# A nanobody against a NUDIX domain-containing protein from Hyphomicrobiales

Target sequence: MTTFGNKAQTNIPILAAGGVVLRGRKKPLVAVVQLRQQKTWVLPKGKLHKKETAVAAAKREAIEETGRDVVVYEYLGQISYVSGSSPKIAKFWRMEAHGKPRKLMSDVQSVKWLPLNKAVAKLSRPRERKFLQRVGPKALAAAERDSTRTSRLGRFFSRIASRVSLLRFWRYLLLI

Starting nanobody, numbered sequentially along the chain: EVQLVESGGGLVQAGGSLRLSCVASGIPSRMNDIAWYRQPPGNERDWVATIAEDDALYADSVKGRFTVSRDNAKNTLYLQMNSLEPEDTATYYCWDIDNRIWGQGTLVTVSS

Modelled complex:
């Protein structure tokens, strides 16, 4: 049924956002979530709310679907394809999960945390497997560089900062 | 203040070609995801093509005839339309997917 005034909105692209959510820095595990209805394993993602930015939606959906708070890092890329007569675009950011898990509050049945290669194999949708295969190694490398940079920065300041100012400077640096 | 301006429309005979441009202002040097739509006279807007990062997606009715591309230095998206048919007659719009803003449109008329 066609309704006047709303037809153009039904034809615009479907936009979703989510994350490649990592847990742990040395041996990061990747989140894959099981949808309650279809029982399919997917990356955490969902549709944008009205006036919601893609990155805000990505963060919200990652928290809702993994049950953990996340920190959002860099944009990794997107999956785009045609569904019916409309293009569909899902944008993804690298994220780091932390804190204790909470109960799942969305249409998610289960969450698994897997090494990258097993996460790729677990995903039910070929487009998501291909995407994670492509961006996953970069995401893991970026997470490792962040950990290494923090460690090197700490060692650098220990070498050149005075003993007294080391503790003050470390507290200041951690607050940034 | 994202603004989109389409140009390049006009009258062309069936079998001919046109290239439409969509110039964006207020956007970072890398263009957002942009879609082309068209509205035939007296009809609804229909999706035509989308360029999203490195992906180009096309409606079945235009595959093989239309090509979308972009020039990031000029903040310009192009729609190359070849082998035009009278059914391609429409006002063509670009849509910024990320900012959810329409351009003003450019009319393409394909005569028999």
């Amino acid at each position: 049924m066609t309704t006047f005034g709303n037809k153009a909105q039904t034809n615009i692209p479907i936009l979703a956002a989510g994350g490649v959510v990592l847990r742990g820095r040395k041996k990061p595990l990747v989140a894959v979530v099981q949808l309650r209805q279809q029982k399919t394993w997917v990356l955490p993602k969902g549709k944008l709310h009205k006036k919601e930015t893609a990155v805000a939606a990505a963060k919200r959906e990652a928290i809702e679907e993994t049950g953990r708070d996340v920190v959002v890092y860099e944009y990794l890329g997107q999956i785009s394809y045609v569904s019916g007569s409309s293009p569909k675009i899902a944008k993804f950011w690298r994220m780091e999960a932390h804190g204790k898990p909470r109960k799942l509050m969305s249409d998610v049945q289960s969450v698994k945390w897997l090494p990258l290669n097993k996460a790729v194999a677990k995903l039910s949708r070929p487009r998501e497997r291909k995407f994670l295969q492509r961006v996953g190694p970069k995401a893991l490398a970026a997470a490792e560089r962040d950990s290494t940079r923090t460690s090197r920065l700490g060692r650098f300041f220990s070498r050149i900062a005075s003993r007294v100012s080391l503790l003050r400077f470390w507290r200041y640096l951690l607050l940034i | 203040e994202v603004q989109l301006v389409e140009s390049g429309g006009g009258l062309v005979q069936a079998g001919g070609s046109l290239r439409l441009s969509c110039v964006a202002s207020g956007i970072p040097s890398r263009m957002n995801d942009i879609a082309w739509y068209r509205q035939p006279p007296g009809n609804e807007r229909d999706w035509v093509a989308t360029i999203a990062e490195d992906d180009a997606l096309y409606a079945d009715s235009v595959k093989g005839r239309f090509t979308v591309s972009r020039d990031n230095a000029k903040n310009t998206l192009y729609l190359q339309m070849n082998s035009l048919e009278p059914e391609d007659t429409a006002t063509y719009y670009c849509w910024d997917i990320d900012n959810r803003i329409w351009g003003q449109g450019t009319l393409v008329t394909v005569s028999s």

All structures and effects on binding described here were computed, and none has been tested experimentally.

## The binder's loops around target K91 and P13

With M31→H in CDR1, the binder was predicted to grip the target about as well as the starting design. Neither side chain kept a steady contact, although nearby binder D33 lost its packing on target I89. The starting design remained the template, the best design so far, on which the next trial was built.

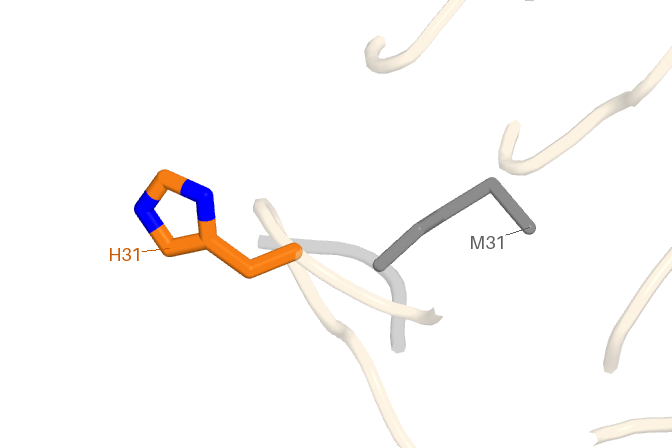
M31→H, with no target residue near enough to draw; close-ups show the old side chain in gray, the new in orange and target residues in blue. Dashes in these pictures mark polar contacts in a single prediction; the discussion ignores those that don't recur across predictions.

Predicted binding improved with D98→E in CDR3. The aspartate had formed a salt bridge with target K91, whereas the longer glutamate packed on target L15 and hydrogen-bonded to the backbone of target A54. Binder E53 now paired with K91, and binder A52 and D55 replaced D33 in bonding to target Q78, though packing on target I89 was lost. The extra reach may have allowed this rearrangement, and E98 entered the template.

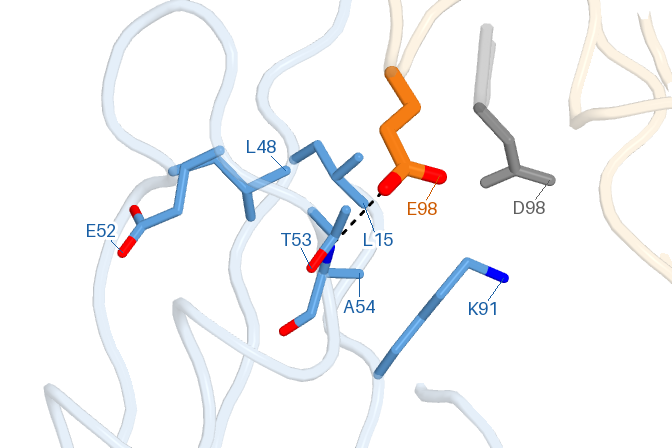
D98→E with target L15, A54 and K91.

M31→H and D33→N, both in CDR1, yielded a binder computed to be equivalent to the template. This time H31 packed on target Y75, and its backbone bonded to target K91. Position 33 traded a salt bridge with K91 for a hydrogen bond to target Q78 and packing on target I89, while binder E98 picked up K91. Losses at Q78 and target A54 may have offset these gains. Neither replacement was kept.

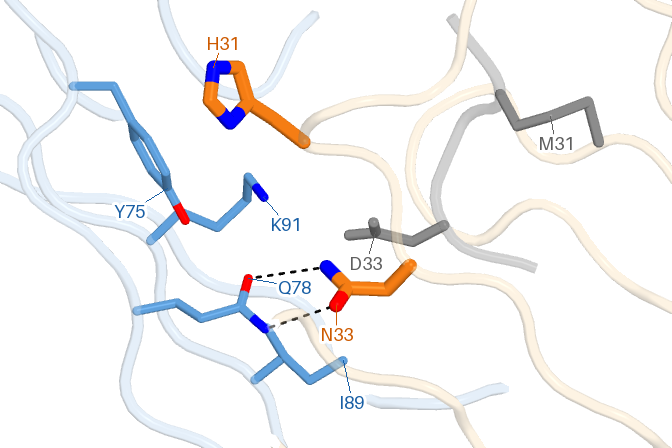
D33→N and M31→H with target Y75, Q78, I89 and K91.

We estimated that W95→Y in CDR3 left binding essentially unchanged. Tryptophan had covered target I12 and P13, and the smaller tyrosine retained only P13, suggesting that the I12 contact was dispensable. The template kept W95.

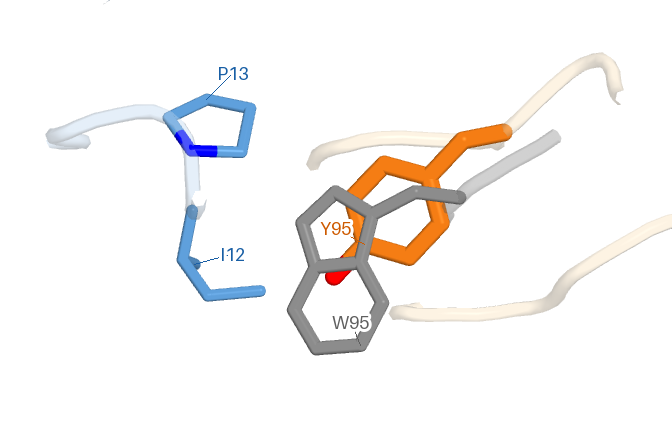
W95→Y with target I12 and P13.

E53→A in CDR2 and I97→L in CDR3 likely made a far looser binder. The variant could not be placed reliably on the target. E53 had bonded to target Y75, packed on Y75 and Q78 and paired with K91, while I97 had rested on target P13 and L15. Removing the carboxylate or moving the aliphatic branch could each have hurt, and both replacements were dropped.

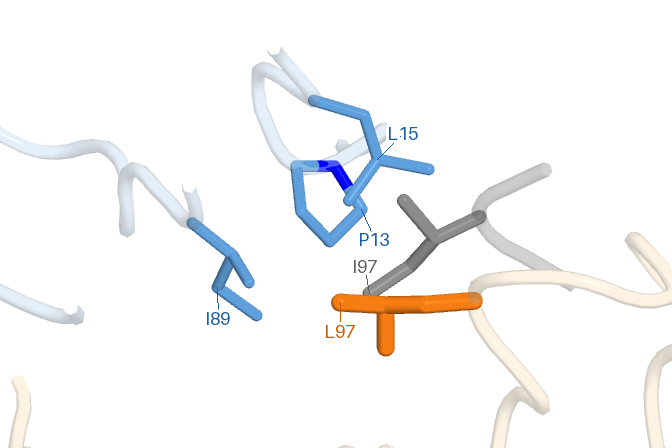
I97→L with target P13, L15 and I89.

With D33→N and W95→Y together, the binder was predicted to grip better. N33 again gave up the salt bridge to engage target Q78 and I89, Y95 sat on target P13, and binder E98 paired with target K91. A neutral amide may suit a spot between a glutamine and an isoleucine, but both replacements had appeared in earlier trials without benefit, and the contacts did not explain why this pairing helped. Both joined the template.

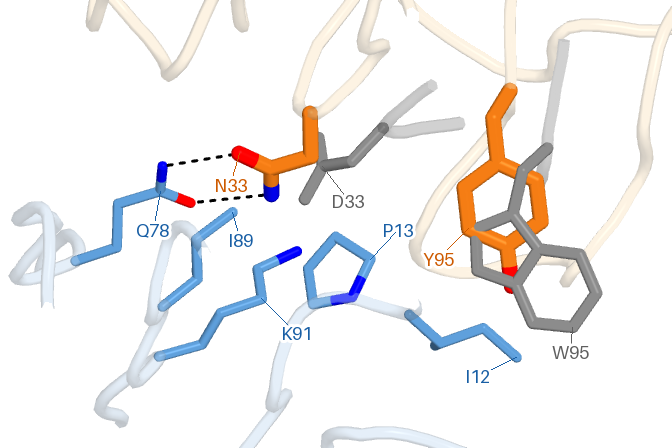
D33→N and W95→Y with target I12, P13, Q78, I89 and K91.

## CDR1 and CDR2 along the target's strands

Predicted binding worsened sharply with N33→A and E53→D. Alanine could not bond to target Q78 and only grazed target I89. The shorter acid at 53 kept target Y75 and Q78 and paired with target K91, but the binder shifted and its E98 let go of that lysine. Keeping the charge at 53 was evidently insufficient in this combination, and the template stood.

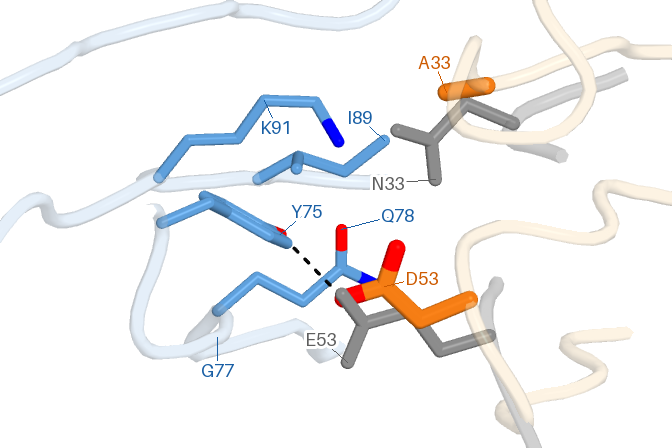
E53→D and N33→A with target Y75, Q78, I89 and K91.

N33→R, with D55→S in CDR2, yielded what was computed to be a much looser binder. No dependable binding geometry emerged. D55 had only brushed target S80, whereas N33 had held target Q78 and I89. A long, positive arginine near target K91 was a plausible cause, though untested alone. Neither replacement was retained.

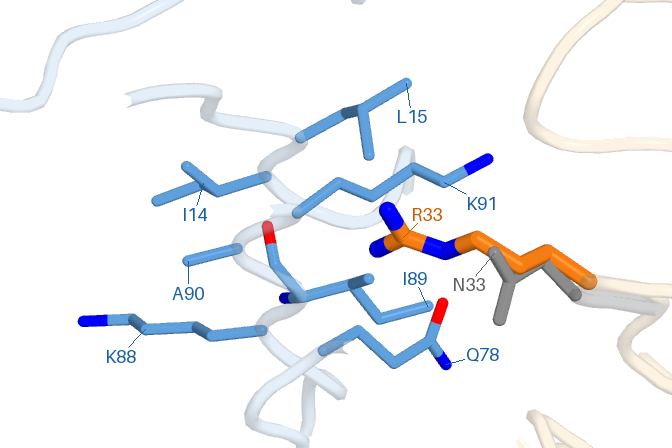
N33→R, overlaid on the template's pose, with target Q78, I89 and K91.

We estimated that T50→Y in CDR2 greatly diminished binding. Threonine had scarcely reached target P87, while tyrosine bonded to target Q78 and packed on target S80 and I89. These added contacts did not explain the loss; perhaps the ring was too bulky to sit comfortably against the strands. T50 stayed.

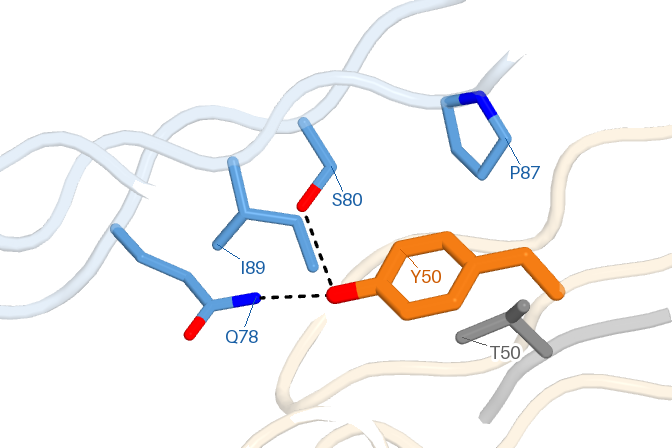
T50→Y with target Q78, S80, P87 and I89.

## Target Y75 and the patch from P13 to I89

M31→H, with I97→F in CDR3, likely made a tighter binder. Where methionine had made no lasting contact, H31 packed on target Y75 and bonded through its backbone to target K91. I97 had touched only target P13 in this template, but phenylalanine spread across P13, I14, L15, P87 and I89, a nonpolar surface well suited to an aromatic ring. Binder R100 also engaged target L48 and H49, while binder Y37 released target N11.

Since H31 had not helped before, F97 seemed the likelier contributor, although it was never tried alone. Both were carried forward.

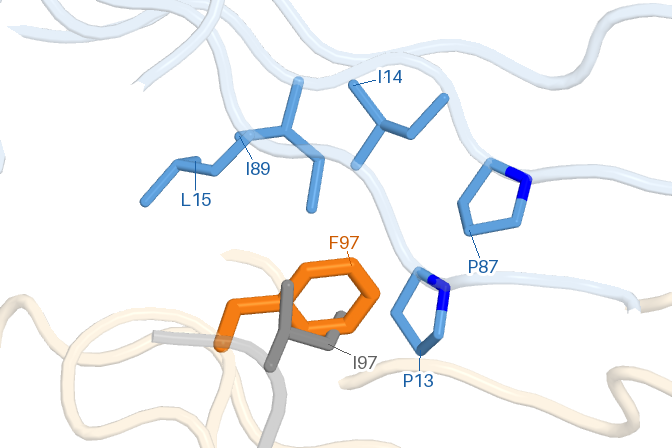
I97→F with target P13, I14, L15, P87 and I89.

## CDR2 and the neighboring loops, from target Y75 to V82

With N33→D and L57→N, the binder was predicted to grip far worse. Its position on the target became uncertain. L57, in CDR2, had lain along target S80, Y81 and V82, where a polar amide would probably replace leucine poorly. Earlier templates had tolerated D33, which cast more suspicion on N57 without settling the matter. The template was unchanged.

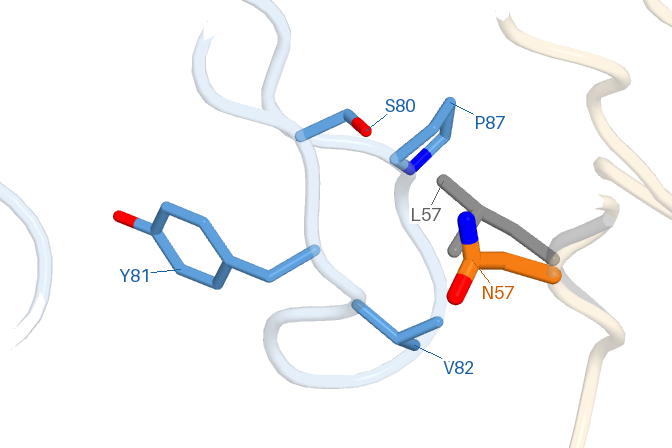
L57→N, overlaid on the template's pose, with target S80, Y81 and V82.

Predicted binding held steady with A52→S in CDR2. Alanine had sat at the edge of contact with target Q78 and S80. The new hydroxyl bonded to Q78, but neighboring binder E53 lost its hold on target Y75 and Q78, so the exchange apparently broke even. A52 was kept.

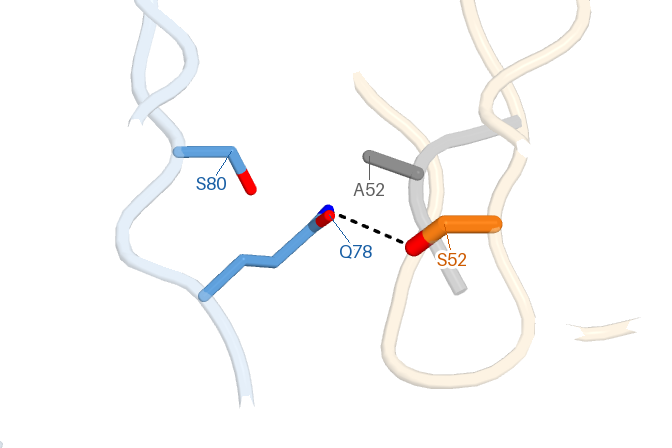
A52→S with target Q78 and S80.

N33→D and E53→L yielded a far looser binder in the prediction. The complex could not be modeled with confidence. Leucine could supply neither E53's hydrogen bond to target Y75 nor its salt bridge with target K91, and restoring an acid at 33 apparently did not compensate. Both replacements were discarded.

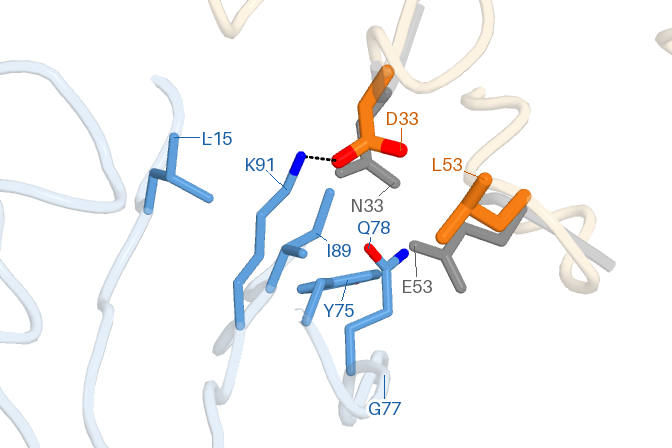
N33→D and E53→L with target Y75, Q78, I89 and K91.

We estimated that L57→V and F97→Y greatly diminished binding. The shorter valine lost steady contact with target S80, Y81 and V82. Tyrosine kept most of phenylalanine's contacts but missed target P87, and brought a hydroxyl to a nonpolar patch. The lost strand packing was the more visible defect, though either replacement could have contributed, and neither was kept.

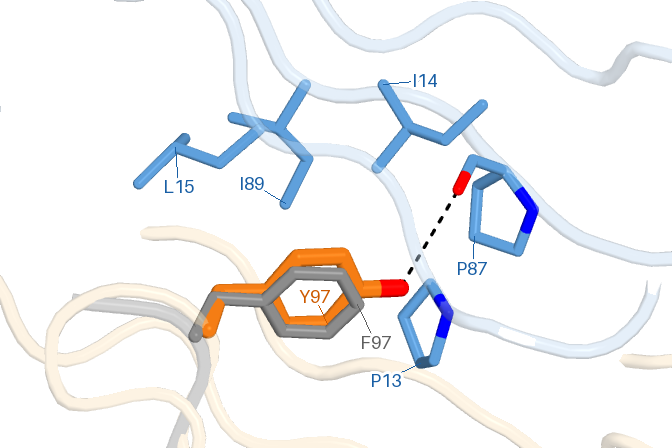
F97→Y with target P13, I14, L15, P87 and I89.

E53→W and L57→I likely made the binder much looser than the template. Again no trustworthy placement was found. Tryptophan put a bulky, uncharged ring where glutamate had met target Y75 and K91, while isoleucine, branched close to the backbone, may have fitted target S80 through V82 less well than leucine. Both were set aside.

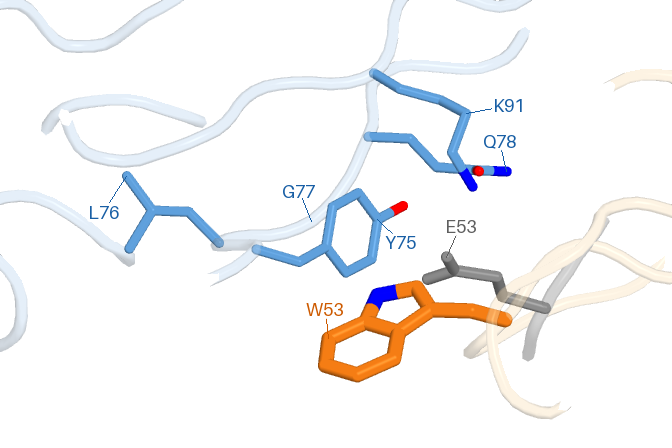
E53→W with target Y75, Q78 and K91.

With A52→L and Y95→L, the binder was predicted to grip far worse. L52 packed on target S80 and I89, and position 95 moved from target P13 to I12. The binder shifted, regaining target N11 through Y37 but losing H31's contacts with target Y75 and K91. Added bulk at 52 or loss of the ring at 95 may have displaced it, and the template stood.

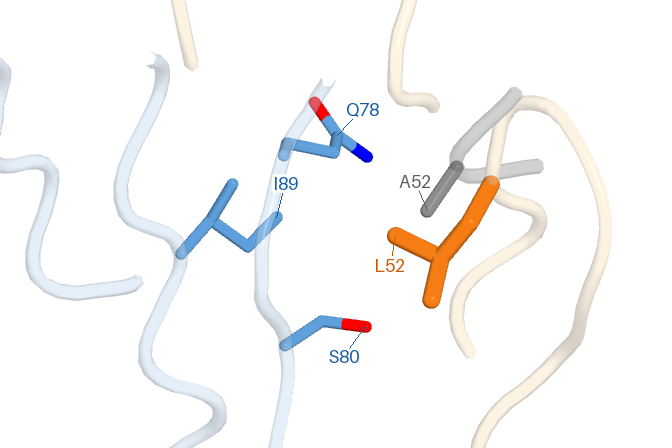
A52→L with target Q78, S80 and I89.

## What the target wants from a binder

The best design carried M31→H, D33→N, W95→Y, I97→F and D98→E. Its modeled interface was confident, and it was predicted to bind far better than the start.

Final sequence: EVQLVESGGGLVQAGGSLRLSCVASGIPSRHNNIAWYRQPPGNERDWVATIAEDDALYADSVKGRFTVSRDNAKNTLYLQMNSLEPEDTATYYCYDFENRIWGQGTLVTVSS

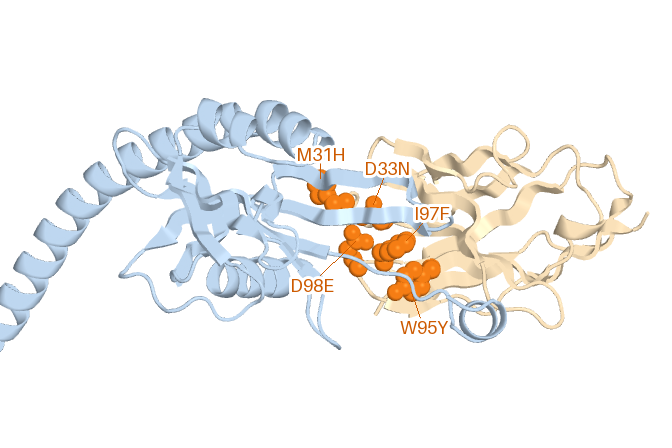
The final complex, with the target in pale blue, the binder in pale orange and side chains that differ from the start as orange spheres.

The predictions favored nonpolar cover for the target's hydrophobic surfaces: phenylalanine at binder 97 across target P13, I14, L15, P87 and I89, an aromatic ring at 95 on P13, and leucine at 57 along target S80 to V82. Framework W47, never varied, also covered target V82 and P87.

On the polar side, they favored glutamates at binder 53 and 98 flanking target K91, asparagine at 33 bonding to target Q78, and, less certainly, histidine at 31 against target Y75. Only D98→E improved predicted binding as a lone replacement.

The predictions argued for small side chains at binder 50 and 52, where larger ones made new contacts in designs that fared much worse. They also discouraged replacing E53 or L57, even conservatively, and putting alanine or arginine at 33, although each of those replacements was tried only alongside another.